# Nanobody design against a bacterial DUF523 domain-containing protein

Target sequence: MALPPILVSACLVGLCSRYDGVCRPSTVCLDALRGLAWVPCCPEQLGGLPTPRLAADIDGGDGEAVLAGAARIIAKDGADVTASFLRGAEECGKIAAMLGARRAFLKARSPSCAVTGVIGVTAALLRRQGLTLDEF

Starting nanobody (numbered sequentially, like the target): QVQLQESGGGLVQAGGSLRLSCAASGSFFDGYPLGWYRQAPGKEREFVAAIFYNDYTKYADSVKGRFTISRDNAKNTVYLQMNSLKPEDTAVYYCAVLGDPDDDEDYWGQGTQVTVSS

Backbone model:
Amino acid sequence: MALPPILVSACLVGLCSRYDGVCRPSTVCLDALRGLAWVPCCPEQLGGLPTPRLAADIDGGDGEAVLAGAARIIAKDGADVTASFLRGAEECGKIAAMLGARRAFLKARSPSCAVTGVIGVTAALLRRQGLTLDEF
Amino acid sequence: QVQLQESGGGLVQAGGSLRLSCAASGSFFDGYPLGWYRQAPGKEREFVAAIFYNDYTKYADSVKGRFTISRDNAKNTVYLQMNSLKPEDTAVYYCAVLGDPDDDEDYWGQGTQVTVSS
Repeated sequence: MALPPILVSACLVGLCSRYDGVCRPSTVCLDALRGLAWVPCCPEQLGGLPTPRLAADIDGGDGEAVLAGAARIIAKDGADVTASFLRGAEECGKIAAMLGARRAFLKARSPSCAVTGVIGVTAALLRRQGLTLDEF
Repeated sequence: QVQLQESGGGLVQAGGSLRLSCAASGSFFDGYPLGWYRQAPGKEREFVAAIFYNDYTKYADSVKGRFTISRDNAKNTVYLQMNSLKPEDTAVYYCAVLGDPDDDEDYWGQGTQVTVSS
């Protein structure tokens, strides 16, 4: 029986989607994906943000608070990019649902993708959808 | 590990121009956005301008059309050309390397004073 594909943060597999535009693949993540089907996603690009862009962070809570409307995402120029982050999370959730994905490999210390510490917006949404999240 | 040194500040009359420079030392410019911020007395530090590895630029609305950020990679130097200066541009101007890959920490210079008299 074929396993559904794993959703993976695009930067972990070497796509140059980080805020700074730098390509930094994770060999640990790539090794864990070996022999498995996977689909890369960048929530921030799917939400319409450019590459490169100024880094953003959660203001006033965590990714759950952002989903609830209680916190915002603010870029280093003061721009409110909350709507872009929410749209990106929704698009990642849509991809996961369409593919029947049960797992996501997500980038640590990301306002979209972090699982431990301050959970990211996309991580929080995917967890609500029932995906098992692994952090890299 | 990165050291930033601003220069070029001073006193200027409204409508005048200044060019700020920020010399960088250490091994960086490897993709990090570079920027200028300013802090007026009694106010929080605010974004002024940024330049990216591909020379794309962003500006605060309050300076757009008057200020130009640029860089010279051979000299490891970032510039801020400030034209049509107004008294509300009076501030300490800080150069910054934005978004450290490890923790998204910024590195800041010590600042240079710009004073615009009416």

All structures and binding effects described here were computed, not measured.

## Trial 1

Changing the binder's glycine 99 to alanine, proline 101 to arginine and aspartate 102 to glutamate improved the modelled interface, and all three were kept.

Pro101 had only grazed target Tyr19. Arg101, long and positively charged, formed a salt bridge with target Asp57 and hydrogen-bonded to the backbone of Ser110 and Val118. Glu102 retained a backbone link to target Arg109 and paired with Lys107, while the backbone hydrogen bond at binder position 99 moved from target Tyr19 to Lys76. These CDR3 mutations came together and the pose shifted, so none can be credited alone.

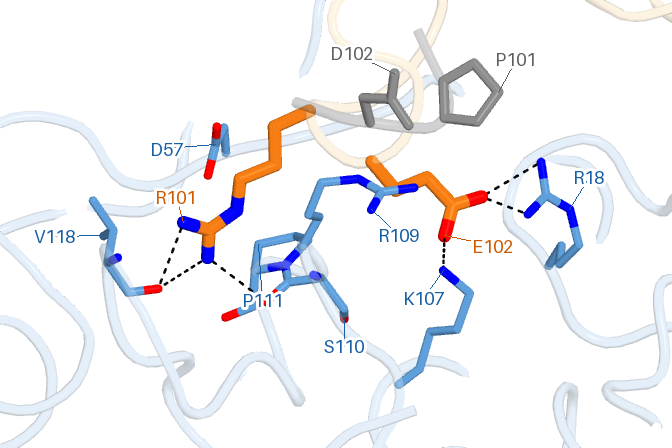
Proline 101 to arginine and aspartate 102 to glutamate near target Asp57, Lys107 and Arg109, with the old binder laid onto the new pose (old side chains gray, new orange, target blue). Here and below, any dashes link polar atoms that lie close in one sampled model; a bond that most other predictions lack is treated as absent in the text.

## Trial 2

With aspartate 55 to glycine and aspartate 104 to proline, the binder scored above the best design so far and replaced it.

Neither position touched the target consistently, before or after, so contacts do not explain the gain. Altered loop flexibility or reduced negative charge may have contributed.

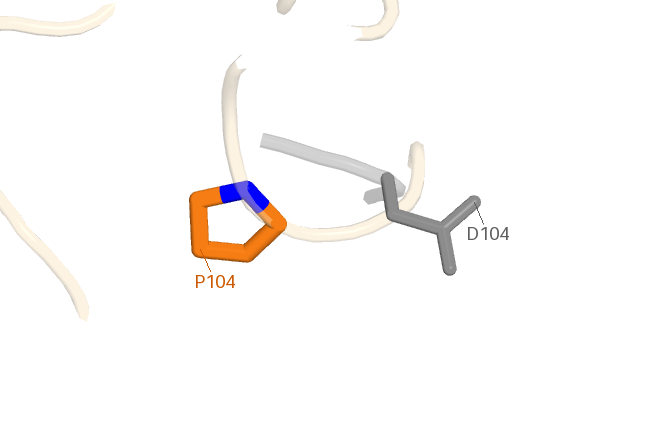
Aspartate 104 to proline, with no target residue near enough to draw.

## Trial 3

Glycine 31 to arginine, alanine 99 to glycine and glutamate 102 to aspartate left the modelled interface about level and were not kept.

The binder's Gly99 preserved the backbone hydrogen bond to target Lys76. Asp102 added a salt bridge with target Arg109 but gave up the backbone bond to it. Binder Arg101 lost its bond to target Ser110, and Arg31 sat near the similarly charged target Arg24. Gains and losses may have cancelled.

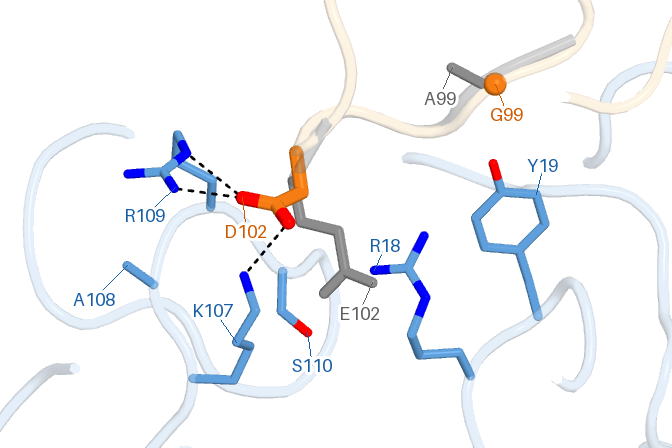
Glutamate 102 to aspartate and alanine 99 to glycine, with target Arg18, Tyr19, Lys107 and Arg109.

## Trial 4

The calculation favored glycine 31 to arginine, tyrosine 53 to leucine and tyrosine 56 to alanine, which were carried forward.

Binder Leu53 made a hydrophobic contact with target Val22, where the tyrosine had made no lasting contact. Ala56 still met target Pro52 despite its smaller size, and Arg31 only brushed target Asp20 and Arg24. The leucine contact is a plausible but unisolated source of the gain, which came even as binder Asp103 lost its bonds to target Arg18 and Tyr19.

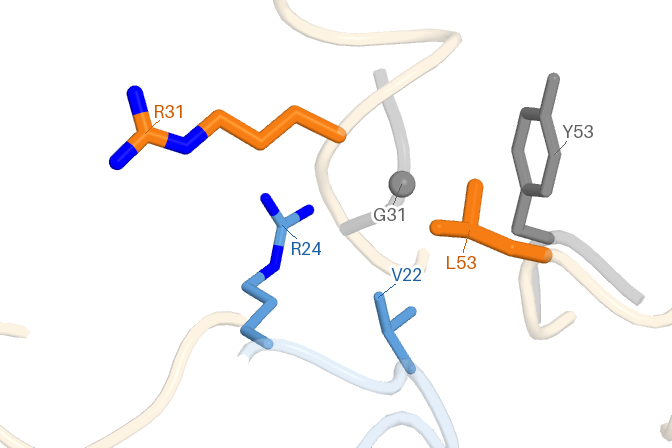
Glycine 31 to arginine and tyrosine 53 to leucine, with target Val22 and Arg24.

## Trial 5

Glutamate 105 to valine made no appreciable difference to the calculation and was set aside.

Neither side chain at this CDR3 position engaged the target, which probably explains why swapping a charge for a hydrophobic group mattered so little.

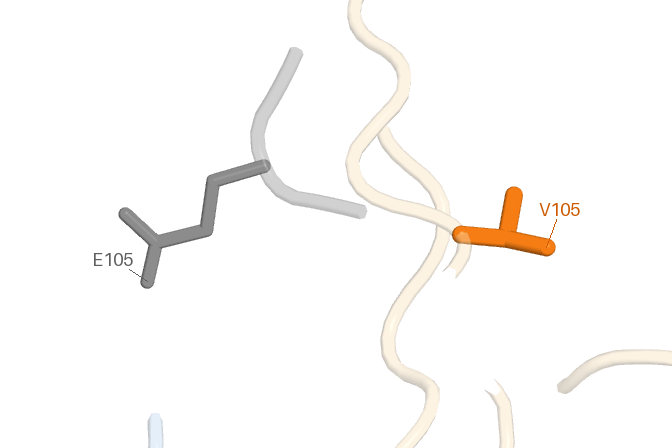
Glutamate 105 to valine, with the old binder laid onto the new pose and no target residue within drawing range.

## Trial 6

When aspartate 100 to glycine was combined with glutamate 105 to valine, the modelled interface improved, and both were retained.

Binder Gly100 gave up the aspartate's packing against target Tyr19 but kept the backbone hydrogen bond. Glu102 now lay against that tyrosine and hydrogen-bonded to target Arg109, and Asp103 regained its salt bridge with target Arg18. Since Val105 alone had been neutral, the glycine was the likely cause, perhaps by letting CDR3 settle more closely.

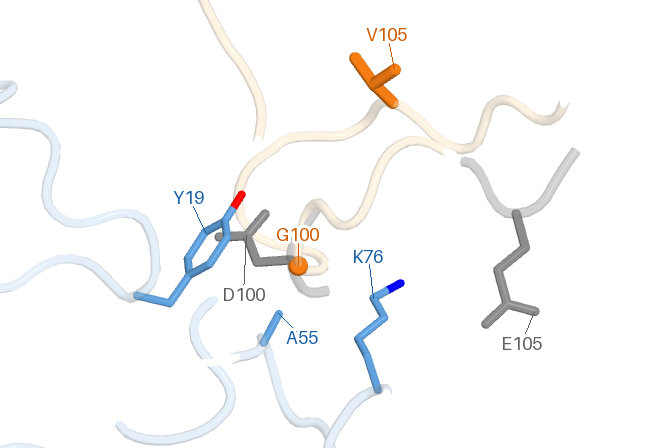
Aspartate 100 to glycine and glutamate 105 to valine, with target Tyr19, Ala55 and Lys76.

## Trial 7

A variant with arginine 31 to serine and glycine 100 to leucine scored far below the best design so far and was dropped.

Ser31 removed the binder's positive charge beside target Arg24. Leu100 touched target Tyr19, Ala55 and Pro111, but the backbone hydrogen bond to Tyr19 disappeared, as did those from binder Arg101 to target Ser110 and binder Glu102 to target Arg109. The added bulk may have displaced the loop.

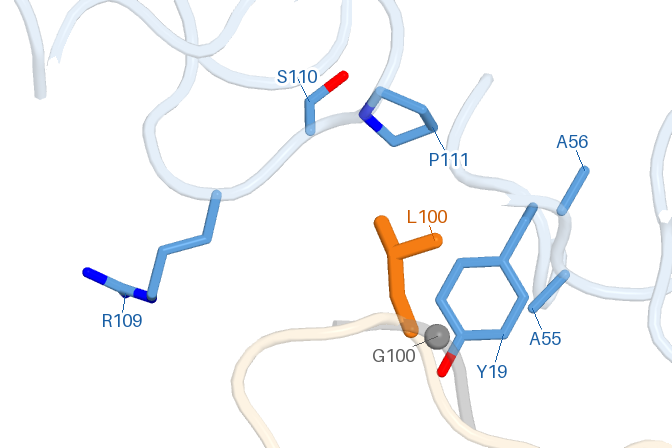
Glycine 100 to leucine, with target Tyr19, Ala55 and Pro111.

## Trial 8

Proline 33 to valine, alanine 56 to valine and leucine 98 to phenylalanine were strongly disfavored by the calculation and discarded.

Binder Val33 kept the proline's contact with target Asp20 but not Tyr19. Val56 pressed more closely on target Pro52, and Phe98 reached target Leu54 as well as Lys76. These modest changes do not account for so large a decline.

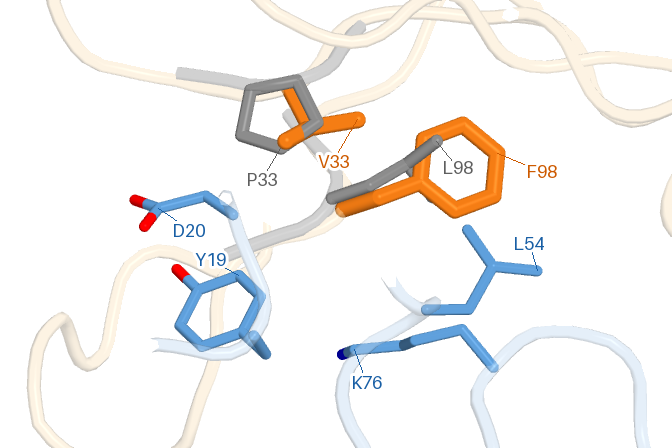
Leucine 98 to phenylalanine and proline 33 to valine, with target Tyr19, Asp20, Leu54 and Lys76.

## Trial 9

After phenylalanine 52 to tyrosine and asparagine 54 to aspartate, the modelled interface deteriorated sharply, and neither was kept.

The binder's Phe52 had rested against target Pro52, Arg53 and Leu54, while its Asn54 had skimmed target Pro52. The variant could not be placed reliably, so its contacts are unknown. A hydroxyl or a charge may be costly beside this largely nonpolar patch.

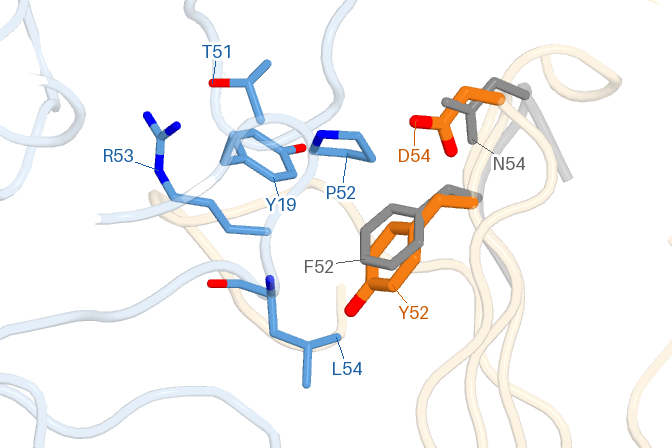
Phenylalanine 52 to tyrosine and asparagine 54 to aspartate near target Pro52, Arg53 and Leu54, with the variant laid onto the earlier design's pose.

## Trial 10

Leucine 98 to glutamine scored on a par with the best design so far, and the leucine stayed.

Binder Leu98 had lain against target Lys76, whereas Gln98 touched Lys76 and Tyr19 only lightly. The framework's Tyr37 also lost its hydrogen bond to the backbone of target Lys76. Neither original contact appeared essential.

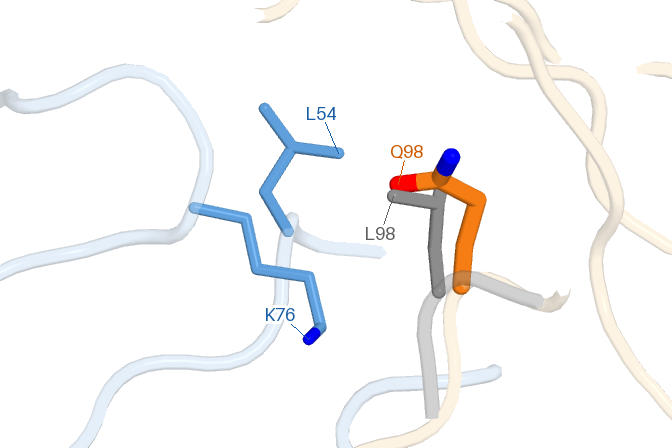
Leucine 98 to glutamine, with target Leu54 and Lys76.

## Trial 11

Arginine 31 to threonine, phenylalanine 52 to isoleucine and arginine 101 to valine together scored far below the best design so far and were abandoned.

Binder Ile52 covered the same target residues as the phenylalanine, and Thr31 made only glancing contact. Val101 still touched target Asp57 but could supply neither the salt bridge nor the arginine's hydrogen bonds to the backbone of Arg109, Ser110 and Val118. That loss was the likeliest cause, although binder Lys58 also parted from target Asp77.

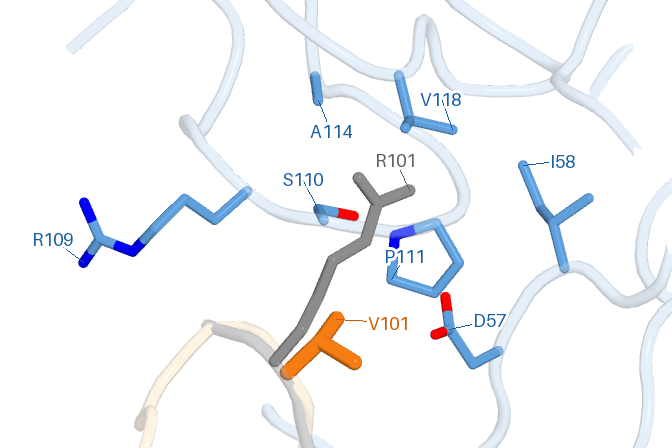
Arginine 101 to valine, with target Asp57, Arg109, Ser110 and Val118.

## Trial 12

The modelled interface deteriorated greatly with glycine 100 to alanine, arginine 101 to tyrosine and aspartate 103 to tryptophan, so none went forward.

Binder Ala100 kept the backbone bond to target Tyr19. Tyr101 lay against target Tyr19 and Arg109 through Pro111 but no longer reached Asp57. Trp103 lost the aspartate's bonds to target Arg18 and Tyr19 and found no replacement. Aromatic bulk seemed a poor substitute for paired charges here.

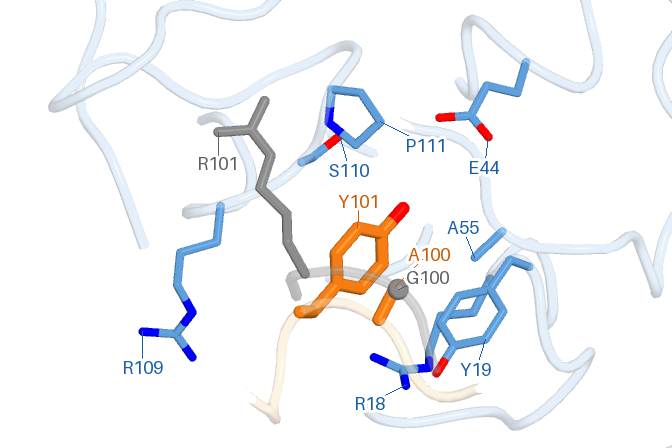
Arginine 101 to tyrosine and glycine 100 to alanine, with target Tyr19, Arg109, Ser110 and Pro111.

## Trial 13

Lysine 58 to tyrosine was favored by the calculation and joined the best design so far.

Binder Lys58 had touched target Leu54 and formed a salt bridge with Asp77. Tyr58 gave up that bridge, spread its ring over target Pro52, Arg53 and Leu54, and hydrogen-bonded to the backbone of Pro52. Binder Phe52 and Ala56 gained contacts too. Broad packing with a well-placed hydrogen bond apparently suited this CDR2 position better than the ion pair.

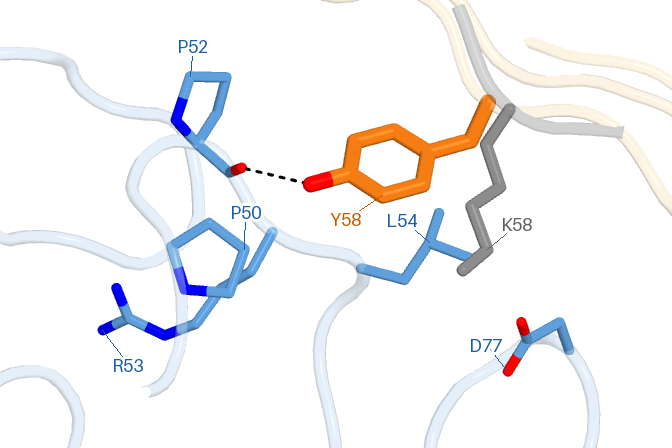
Lysine 58 to tyrosine, with target Pro52, Arg53, Leu54 and Asp77.

## Trial 14

The calculation disfavored alanine 50 to valine, asparagine 54 to methionine and tyrosine 58 to tryptophan, and they were rejected.

Binder Val50 leaned on target Leu54 while Phe52 lost touch with it, and Met54 found no partner. Trp58 reached target Pro50 but lacked the tyrosine's packing and hydrogen bond at Pro52, suggesting that a larger ring was not enough.

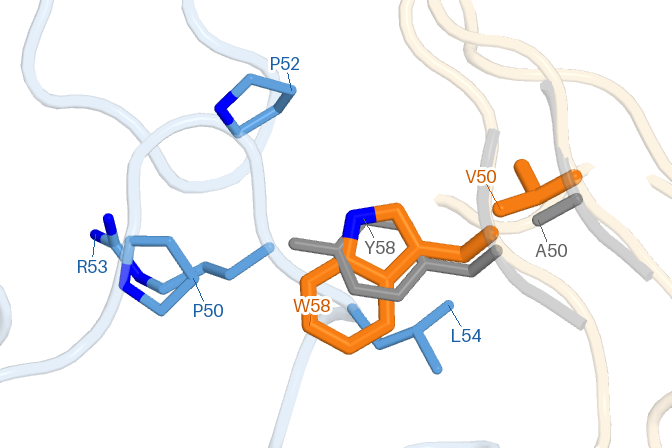
Tyrosine 58 to tryptophan and alanine 50 to valine, with target Pro50, Pro52, Arg53 and Leu54.

## Trial 15

Phenylalanine 52 to leucine with arginine 101 to lysine scored below the best design so far, which stood.

Binder Leu52 fell short of target Asp20 and Leu54, and the framework's Phe47 also lost target Leu54. Lys101 preserved the salt bridge with target Asp57 but not the hydrogen bonds to the target backbone, which arginine's branched guanidinium group is better shaped to donate. Either mutation could explain the decline.

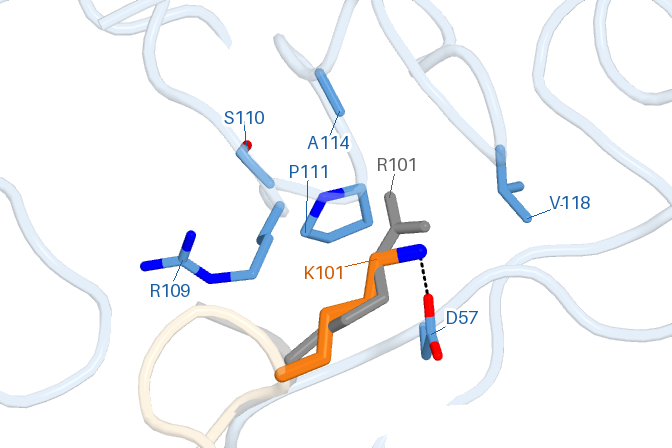
Arginine 101 to lysine, with target Asp57, Arg109, Ser110 and Val118.

## Trial 16

With tyrosine 58 to lysine and glutamate 102 to aspartate, the modelled interface deteriorated, and the pair was dropped.

Binder Lys58 recovered the salt bridge with target Asp77 at the cost of the contacts with Pro52 and Arg53. Asp102 paired with target Arg18 and Lys107 but left Tyr19 and Ser110. The added salt bridges did not compensate, consistent with the preference for tyrosine in trial 13.

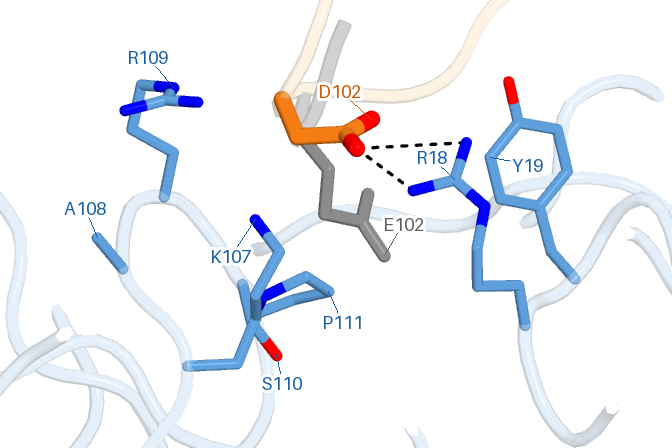
Glutamate 102 to aspartate, with target Arg18, Tyr19, Lys107 and Arg109.

## Trial 17

Phenylalanine 52 to leucine, tyrosine 58 to methionine and leucine 98 to aspartate were heavily disfavored by the calculation and not retained.

Binder Leu52 touched only target Pro52, while Met58 kept target Arg53 and Leu54 but lost Pro52 and its hydrogen bond. Asp98 formed a salt bridge with target Lys76, though binder Tyr37 lost its bond to that residue. Thinner packing without the two rings probably outweighed the new charge pair.

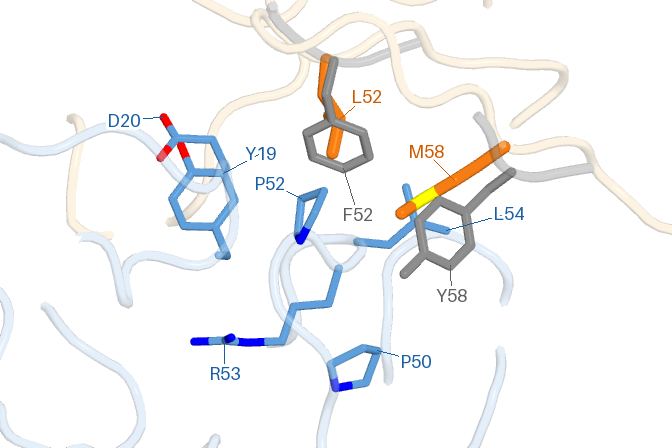
Phenylalanine 52 to leucine and tyrosine 58 to methionine, with target Pro52, Arg53 and Leu54.

## Trial 18

A binder carrying leucine 98 to aspartate, glycine 100 to leucine and proline 104 to glutamine scored far below the best design so far and was discarded.

This time binder Asp98 formed no salt bridge with target Lys76. Leu100 lodged among target Tyr19, Ala55, Ala56 and Pro111, and Gln104 hydrogen-bonded to target Arg109. However, binder Arg101 lost its bonds to the backbone of target Arg109 and Ser110. As in trial 7, bulk at position 100 may have disturbed its neighbor.

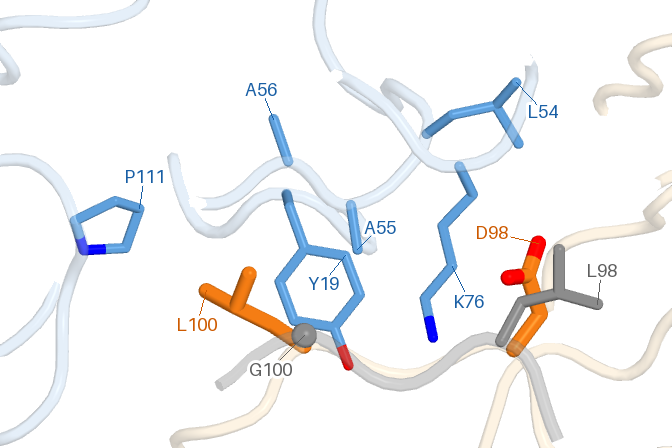
Glycine 100 to leucine and leucine 98 to aspartate, with target Tyr19, Ala55, Lys76 and Pro111.

## The final design

The best design overall came from trial 13 and combined the mutations of trials 1, 2, 4, 6 and 13. It scored far above the starting nanobody, with a confidently predicted interface.

Final sequence: QVQLQESGGGLVQAGGSLRLSCAASGSFFDRYPLGWYRQAPGKEREFVAAIFLNGATYYADSVKGRFTISRDNAKNTVYLQMNSLKPEDTAVYYCAVLAGREDPVDYWGQGTQVTVSS

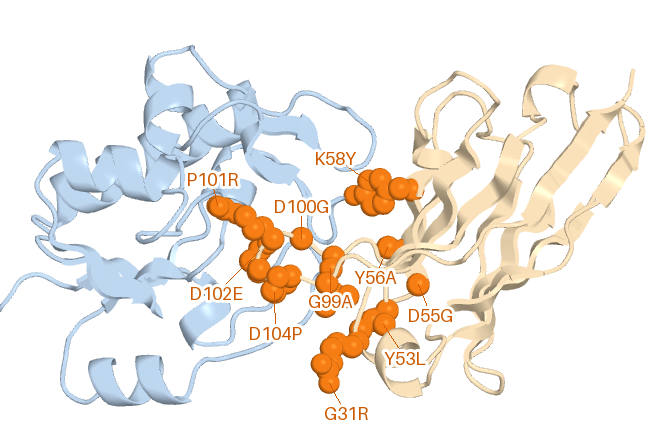
The final complex, with the target pale blue, the binder pale orange and side chains that differ from the start as orange spheres.

## What the target wants from a binder

The predictions favored a CDR3 with arginine at 101, pairing with target Asp57 and hydrogen-bonding to the backbone of Arg109, Ser110 and Val118. Beside it, they favored glycine at 100, whose backbone bonded to target Tyr19. The binder's acidic Glu102 and Asp103 lay toward target Arg109 and Arg18, while its Tyr37, Leu98 and Ala99 held target Lys76.

Over target Pro52, Arg53 and Leu54, the predictions favored aromatic rings: phenylalanine at binder position 52 and tyrosine at 58, supported by the framework's Phe47. Position 105 tolerated glutamate or valine, and position 98 tolerated glutamine.

The calculations argued against adding bulk at 100, replacing Arg101 or exchanging either CDR2 ring, although most of that evidence came from combined mutations. Extra salt bridges or hydrophobic contacts did not rescue designs that lost this ring packing or the arginine's hydrogen bonds.